How can one binder surface cover exposed aromatic rings while satisfying the charged and polar side chains around them? That is the problem posed by this site on a bacterial RelE/StbE family mRNA interferase, the toxin of a type II toxin-antitoxin system.

Target sequence: MQIIYSPKFEREYKRLPVKIKQLAEKKEKLFRVNPFDPKLKTHKLSGRLREFWAFSVDYQHRIVFEFATKNLVYFHAVGTHDVYK

Starting antibody Fv: VH: EVQLQESGPSLVKPSQTLSLTCSVTGDSITSNDWSWIRKFPGNKLEYMGYIEISGNAKYHPSLKSRISITRDTSKNQHYLQLSSVTTEDTATYYCANDKLDYWGEGTLVTVSA VL: DIVLTQSPATLSVTPGDSVSLSCRASQSVYQMLHWYQQKSHESPRLLIKYADTRMSGIPSRFSGSGSGTDFTLSINSVETEDFGMYFCQQSYENIDTFGGGTKLEIK

In silico complex, binder last:
């Protein structure tokens, strides 16, 4: 599985606390094996984000992503609840 | 808008190789994965395989020994080859994008002596 | 291989009836389940992606529900243009599979 990171995602990732970056890396490894691993709590988004999905990094942080092809995923944003705006 | 069109022979003899072309307009074939699907008499659909952006192909396990999916990026085309055909390979063959929301019109291929 | 079982095989209805089509997967496909309509002499048309997300241009009388192994396509107040074949398809594995289809026909 190939993951492409948007410029927005990269800026938001750089601003994360080191502890959250480490969790995000662990969750990304799970995601590469199975995007629907129960630990990820993957869910579809609604409204204007209906083409997008999110999974949990921890109880506060989410990654917003999109399935582009069978082996290609775009990571669009990472952050707290405001990542959905 | 993405458009796909299948082309190739409509009649193939048993033991020969079935060869089809999918011509893509409105998108570059290097920007997506592309699929081949067939529909048998009786309305059964089979996903045959796909070619990745990388140029690597993946195939249905039952076809793996007889199928080849390739592309020519300069012509914006991808190709299906199915060797050693039998009458059981008679079907309408479709090409589509990865998400299966854009399909070609389909082409009926009959395998008969 | 993930097997998709559609039921019923045929639905005979009068325009204006509401119907539900079932698709059951042999193992969880989560929300990676999609619904297609195919009319005679046409290519398949994607109606619903990811179990419940209606494609642009699809009438609101079509809706999808379910996750995991059990999925439903609902059509409220069937119209004459709705008659044809309906297929479910999973994209959880790299090699997709399709259900056997449900034929929606006029009574």
């Amino acid at each position: 599985m190939q993951i492409i990171y948007s410029p927005k995602f990269e800026r938001e990732y750089k601003r994360l606390p080191v502890k959250i970056k480490q969790l995000a890396e662990k969750k990304e490894k799970l995601f590469r094996v199975n995007p629907f691993d129960p630990k990820l709590k993957t869910h579809k988004l609604s409204g204007r984000l209906r083409e997008f999905w999110a999974f949990s990094v921890d109880y506060q942080h989410r990654i917003v992503f999109e399935f582009a092809t069978k082996n290609l995923v775009y990571f669009h944003a990472v952050g707290t609840h405001d990542v959905y705006k | 808008e993405v458009q796909l069109q299948e082309s190739g022979p409509s009649l193939v003899k048993p033991s020969q190789t079935l060869s089809l072309t999918c011509s893509v307009t409105g998108d570059s074939i290097t920007s997506n994965d592309w699929s081949w699907i067939r529909k048998f008499p009786g309305n059964k659909l089979e996903y045959m395989g796909y070619i990745e952006i990388s140029g690597n192909a993946k195939y249905h396990p039952s076809l793996k020994s007889r199928i080849s999916i390739t592309r020519d990026t300069s012509k914006n085309q991808h190709y299906l080859q199915l060797s050693s055909v039998t009458t059981e390979d008679t079907a309408t063959y479709y090409c589509a994008n990865d998400k299966l929301d854009y399909w070609g019109e389909g082409t009926l291929v009959t395998v008969s002596a | 291989d993930i097997v998709l079982t559609q039921s019923p095989a045929t639905l005979s209805v009068t325009p204006g009836d509401s119907v539900s089509l079932s698709c059951r997967a042999s193992q969880s496909v989560y929300q990676m389940l999609h619904w297609y309509q195919q009319k005679s002499h046409e290519s398949p048309r994607l109606l619903i992606k990811y179990a419940d997300t209606r494609m642009s241009g699809i009438p609101s009388r079509f809706s999808g529900s379910g996750s995991g192994t059990d999925f439903t396509l609902s059509i409220n107040s069937v119209e004459t243009e709705d008659f044809g074949m309906y297929f479910c398809q999973q994209s959880y594995e790299n090699i997709d599979t399709f259900g056997g289809g449900t034929k929606l026909e006029i009574k």

Structures and outcomes alike come from prediction, with nothing measured in the laboratory. Binder residues carry H: or L: for the heavy or light chain and are numbered sequentially along each; target residues have no prefix. Each round edits the working design, the best so far, and is compared with it.

## Round 1

L:Tyr30 and L:Tyr92 rest against Phe36, while L:Arg54 makes a backbone hydrogen bond with Arg50. What follows from L:Y30L, L:R54I and L:Y92D?

The variant is expected to be a much weaker binder, and it cannot be placed reliably on the target. Removing two rings beside Phe36 is a plausible cause, though the edits are not separated.

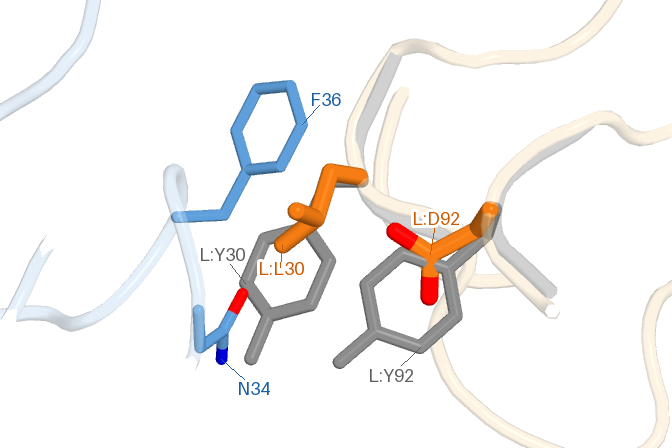
L:Y30L and L:Y92D overlaid on the earlier pose near Asn34 and Phe36, with old side chains gray, new ones orange and target residues blue. Only one of the repeated predictions is pictured each time, with dashes for its possible hydrogen bonds; the text goes by what most predictions agree on, which may be fewer bonds.

## Round 2

H:Glu52 hydrogen-bonds to Asn71, L:Tyr30 touches Phe36, and L:Thr53 hydrogen-bonds to Lys44. How do H:E52Y, L:Y30E and L:T53S fare?

Together they give what is expected to be a much weaker binder, with no trustworthy pose. A carboxylate may be a poor neighbor for Phe36, but any of the three could contribute.

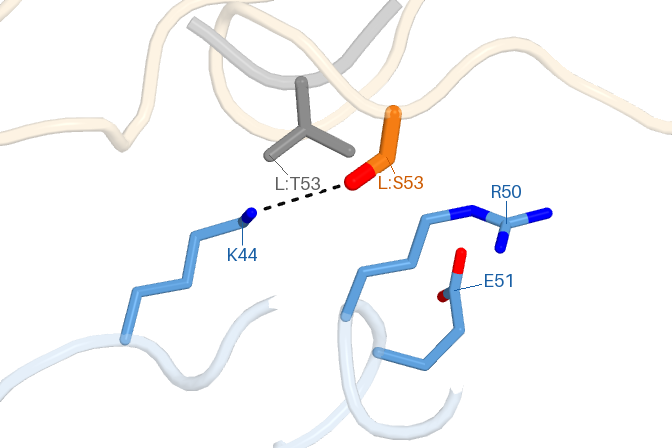
L:T53S with Lys44, Arg50 and Glu51.

## Round 3

H:Asp33 lies against Thr69, and L:Arg54 has its backbone bond with Arg50. What happens when H:D33S and L:R54L remove both charges?

The result is expected to be a stronger binder and becomes the working design. H:Ser33 only grazes Thr69, and L:Leu54 keeps the backbone bond, which evidently needs no arginine. H:Glu52 also settles against Asn71, and L:Gln31 against Lys44. Neither edit can take sole credit.

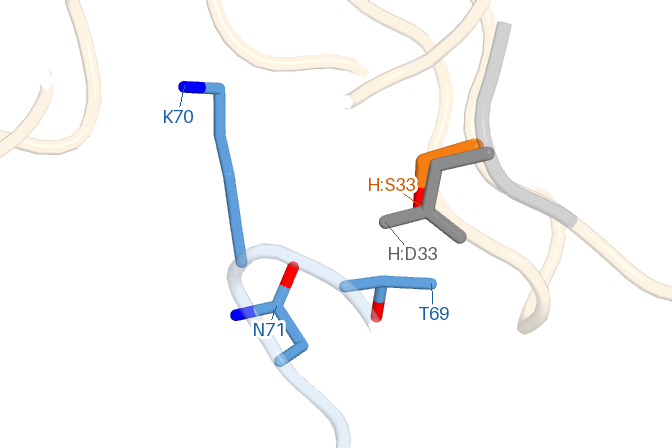
H:D33S with Thr69, Lys70 and Asn71.

## Round 4

L:Thr53 hydrogen-bonds to Lys44. What does a ring do here, in L:T53F?

This design is expected to be a much weaker binder. L:Phe53 leans on Arg50, but the Lys44 bond disappears, as does the salt bridge from L:Lys49 to Glu51. A bulky nonpolar group probably disrupts this charged patch.

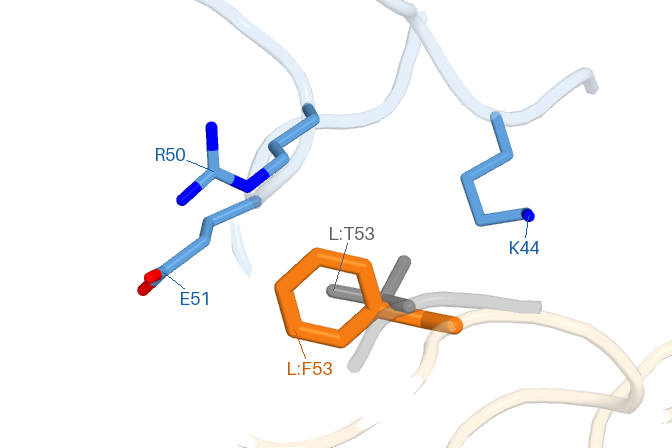
L:T53F among Lys44, Arg50 and Glu51.

## Round 5

The framework residue L:Lys49 pairs with Glu51. How does L:K49N change things?

A much weaker binder is expected. L:Asn49 finds no lasting contact, and a new hydrogen bond from H:Tyr47 to Lys70 does not compensate. Lysine's reach and positive charge seem to matter.

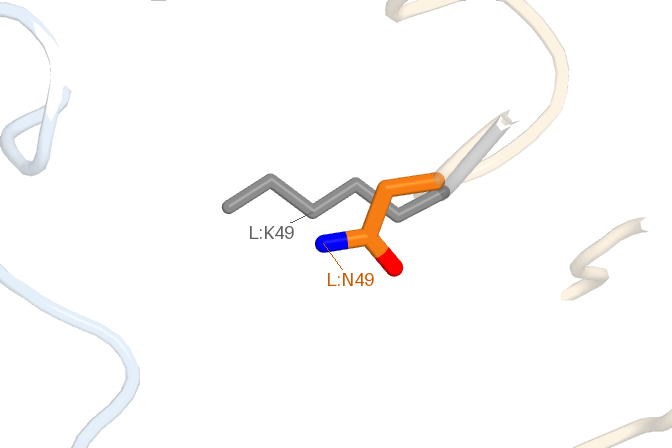
L:K49N with the old binder overlaid on the new pose and no target residue near enough to draw.

## Round 6

L:Tyr92 touches Phe36 and hydrogen-bonds to Asn34, while H:Ser54 and L:Glu93 have no stable contacts. What comes of H:S54D, L:Y92F and L:E93T?

The combination is expected to be a stronger binder, so all three edits carry forward. L:Phe92 stays against Phe36 without the hydrogen bond, L:Thr93 brushes Lys70, and H:Asp54 has no steady partner. Elsewhere, packing is gained at Thr69 and trimmed at Ala68, Lys44 and Trp53. These contacts do not clearly explain the gain.

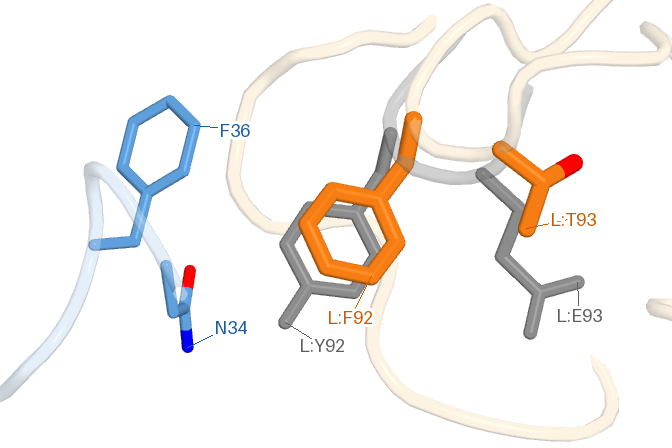
L:Y92F and L:E93T with Asn34 and Phe36.

## Round 7

L:Asp52 forms a salt bridge with Lys44. Where does L:D52Y lead?

It is expected to make a weaker binder. The tyrosine scarcely meets Lys44, and L:Thr53 loses its bond to that lysine too. The aspartate may hold Lys44 in place for both interactions.

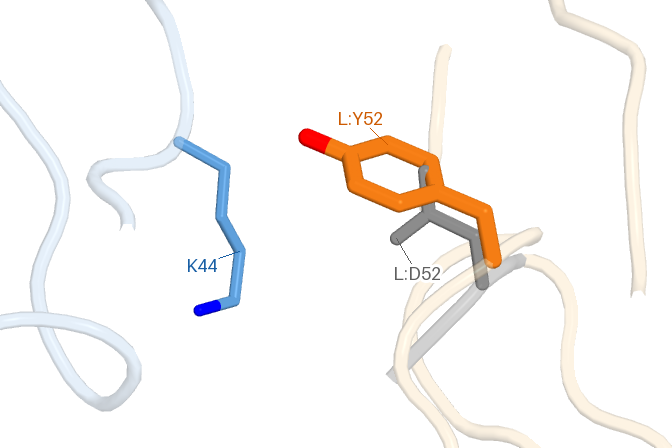
L:D52Y beside Lys44.

## Round 8

L:Tyr30 now bonds to Asn34 as well as touching Phe36, L:Met32 lies against Phe36 and Phe67, and L:Ser91 grazes Lys70. What about L:Y30F, L:M32Y and L:S91T?

This variant is expected to be a much weaker binder, and its placement is uncertain. A rigid tyrosine might not fit where methionine bends, or the lost hydroxyl of L:Tyr30 might matter.

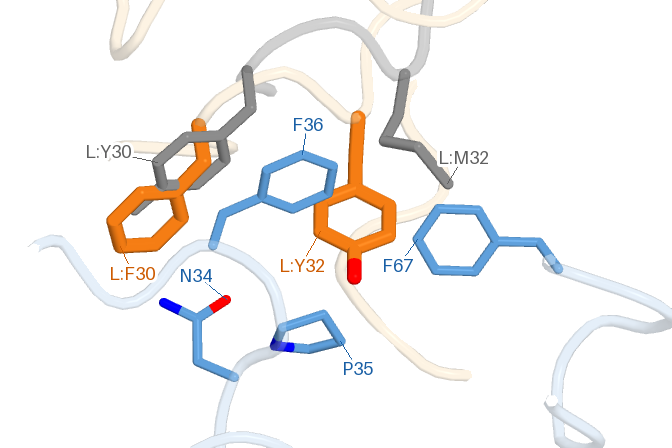
L:M32Y and L:Y30F with Asn34, Pro35, Phe36 and Phe67.

## Round 9

With L:Tyr30 engaging Asn34 and Phe36, what does L:Y30L do alone?

The prediction is a much weaker binder. Leucine still touches Phe36, but the Asn34 bond goes, along with contacts elsewhere to Trp53, Arg50 and Lys70. Nonpolar contact alone appears insufficient; tyrosine's ring and hydroxyl may help orient the whole Fv.

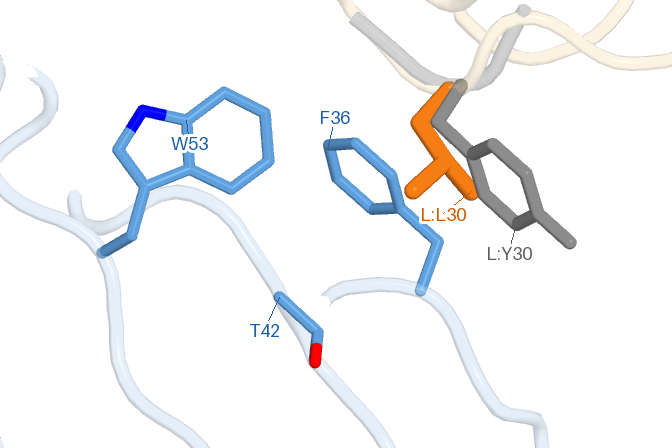
L:Y30L with Phe36, Thr42 and Trp53, the old binder overlaid on the new pose.

## Round 10

L:Gln31 rests on Trp53, L:Thr93 brushes Lys70, and L:Asp96 forms a salt bridge with that lysine. How does the design respond to L:Q31P, L:T93G and L:D96S?

It is expected to be a much weaker binder, and no dependable pose emerges. Serine cannot supply the charge pair, and proline and glycine could reshape their loops, so the cause remains open.

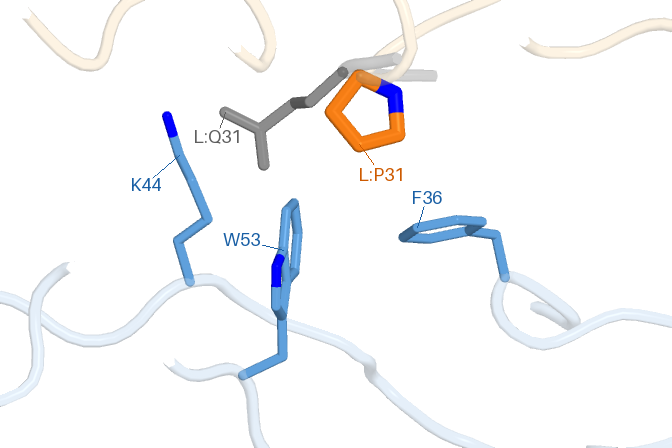
L:Q31P with Phe36, Lys44 and Trp53.

## Round 11

H:Glu52 hydrogen-bonds to Thr69 and the Asn71 backbone, while H:Asp98 touches Thr69 and bonds to the Lys70 backbone. What if H:E52N and H:D98N turn both acids into amides?

The pair is expected to give a weaker binder. H:Asn98 keeps its contacts and adds a bond to Thr69, whereas H:Asn52 merely skims the loop. That points tentatively to the shorter reach of H:Asn52, although losing negative charge near Lys70 could also count.

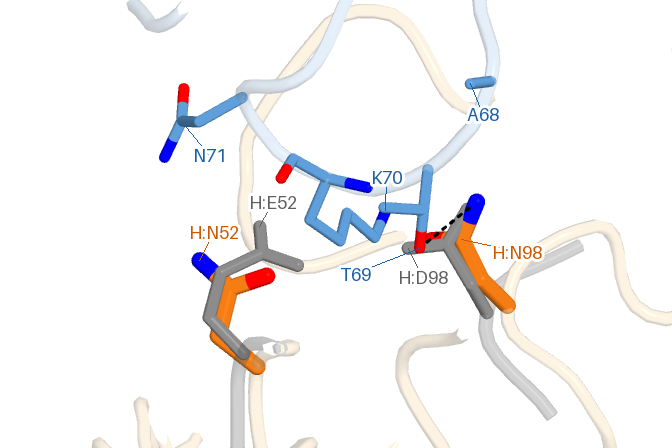
H:D98N and H:E52N with Ala68, Thr69, Lys70 and Asn71.

## Round 12

H:Tyr50 lies along Lys70 and bonds to Asn71, L:Tyr30 meets Asn34 and Phe36, and L:Thr53 bonds to Lys44. What do H:Y50Q, L:Y30L and L:T53Y produce?

They are expected to produce a much weaker binder, with a pose too uncertain to read. This fits rounds 4 and 9 and says little about H:Y50Q itself.

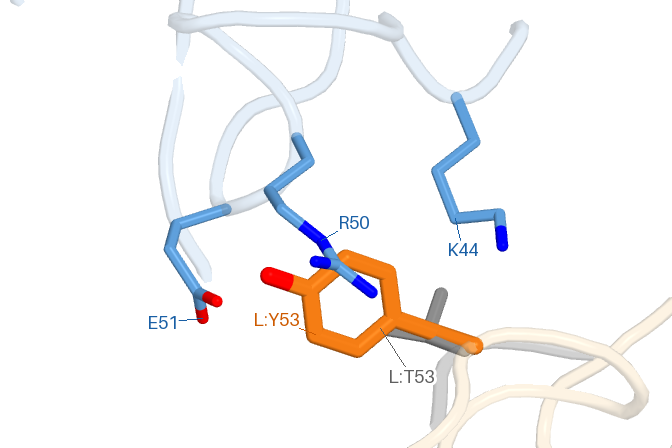
L:T53Y overlaid on the earlier pose near Lys44, Arg50 and Glu51.

## Round 13

H:Lys58 has no steady partner on the target. Does H:K58Y make a difference?

The variant is expected to be a stronger binder and becomes the working design. H:Tyr58 only grazes Asn71, but H:Tyr50 now packs against that residue, and new backbone hydrogen bonds link H:Lys99 with Ala68 and L:Tyr50 with Lys44. The ring may help indirectly, by settling its neighbors.

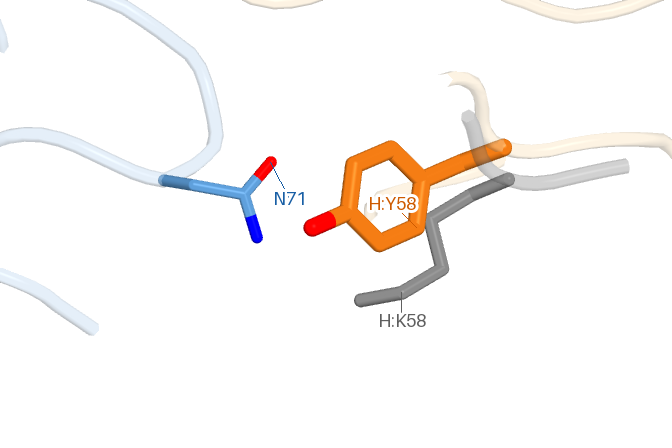
H:K58Y beside Asn71.

## Round 14

H:Ile53 touches Thr69, H:Asp101 makes no lasting contact, and L:Thr53 bonds to Lys44. What is the effect of H:I53L, H:D101E and L:T53D?

The variant is expected to bind about equally well, and the working design stays. H:Leu53 still touches Thr69, and H:Glu101 remains unengaged. L:Asp53 trades the Lys44 bond for a salt bridge with Arg50 but sits near the like charge of Glu51, so gains and costs may cancel.

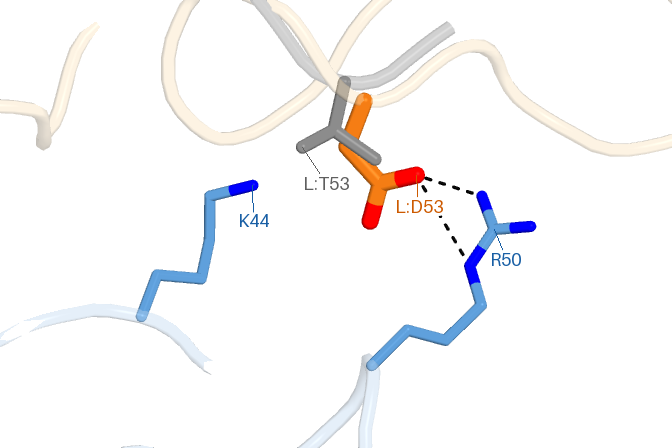
L:T53D with Lys44 and Arg50.

## Round 15

H:Glu52 bonds to Thr69 and Asn71, and L:Gln31 rests on Trp53. How do the more hydrophobic H:E52F and L:Q31M compare?

The outcome is expected to be a much weaker binder. L:Met31 keeps the Trp53 contact. H:Phe52 lies against Asn71 and Leu72 without the hydrogen bonds, and neighboring heavy-chain residues lose packing on that loop. The phenylalanine is the likelier cause, though it is not tested alone.

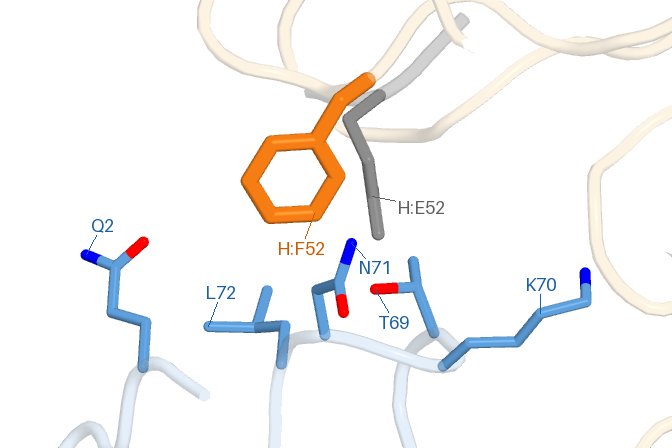
H:E52F with Thr69, Lys70, Asn71 and Leu72.

## Round 16

H:Asp54 has no stable contact, and L:Phe92 now only brushes Asn34 and Phe36. What happens when H:D54S and L:F92Y restore the starting residues?

The reversal is expected to be a weaker binder. H:Ser54 stays unengaged and L:Tyr92 packs against Phe36, but H:Glu52 loses its bonds to Thr69 and Asn71. At least one of the replaced residues seems to help, perhaps indirectly.

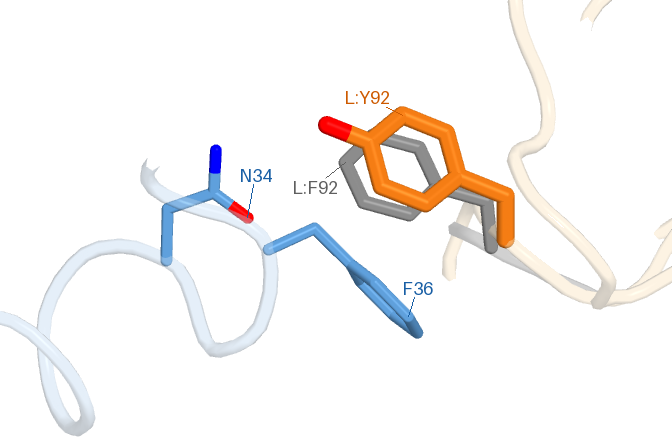
L:F92Y with Asn34 and Phe36.

## The resulting design

The best design is that of round 13, carrying H:D33S, H:S54D, H:K58Y, L:R54L, L:Y92F and L:E93T. It is expected to be a much stronger binder than the start, and its interface is modelled with confidence.

Final sequence: VH: EVQLQESGPSLVKPSQTLSLTCSVTGDSITSNSWSWIRKFPGNKLEYMGYIEIDGNAYYHPSLKSRISITRDTSKNQHYLQLSSVTTEDTATYYCANDKLDYWGEGTLVTVSA VL: DIVLTQSPATLSVTPGDSVSLSCRASQSVYQMLHWYQQKSHESPRLLIKYADTLMSGIPSRFSGSGSGTDFTLSINSVETEDFGMYFCQQSFTNIDTFGGGTKLEIK

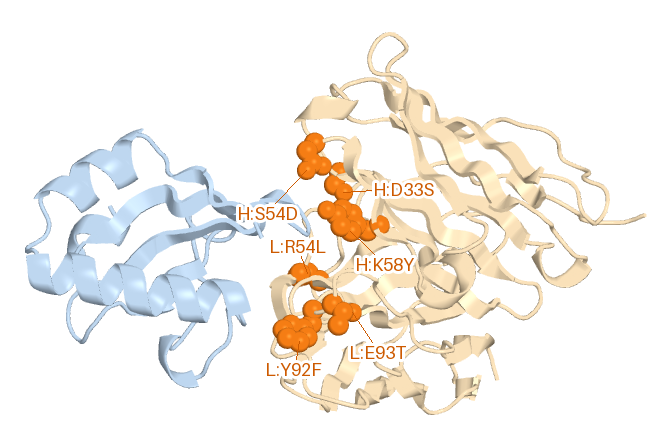
The final complex, with the target pale blue, the binder pale orange and side chains changed from the start as orange spheres.

What does this target want? On its aromatic patch, the predictions favor L:Tyr30 spanning Asn34 and Phe36, with L:Met32 against Phe36 and Phe67, and L:Gln31 and L:Tyr50 against Trp53. At the charged patch they favor opposite charges, L:Lys49 for Glu51 and L:Asp52 for Lys44, beside a small polar residue such as L:Thr53.

Around the loop from Thr69 to Asn71, they favor acids that make hydrogen bonds or a salt bridge (H:Glu52, H:Asp98 and L:Asp96), flanked by the rings of H:Tyr47, H:Tyr50 and H:Tyr58. Predicted gains come from edits around these anchors. The changes to avoid are replacing L:Tyr30, breaking the charge pairs, and putting aromatic rings in place of H:Glu52, L:Asp52 or L:Thr53.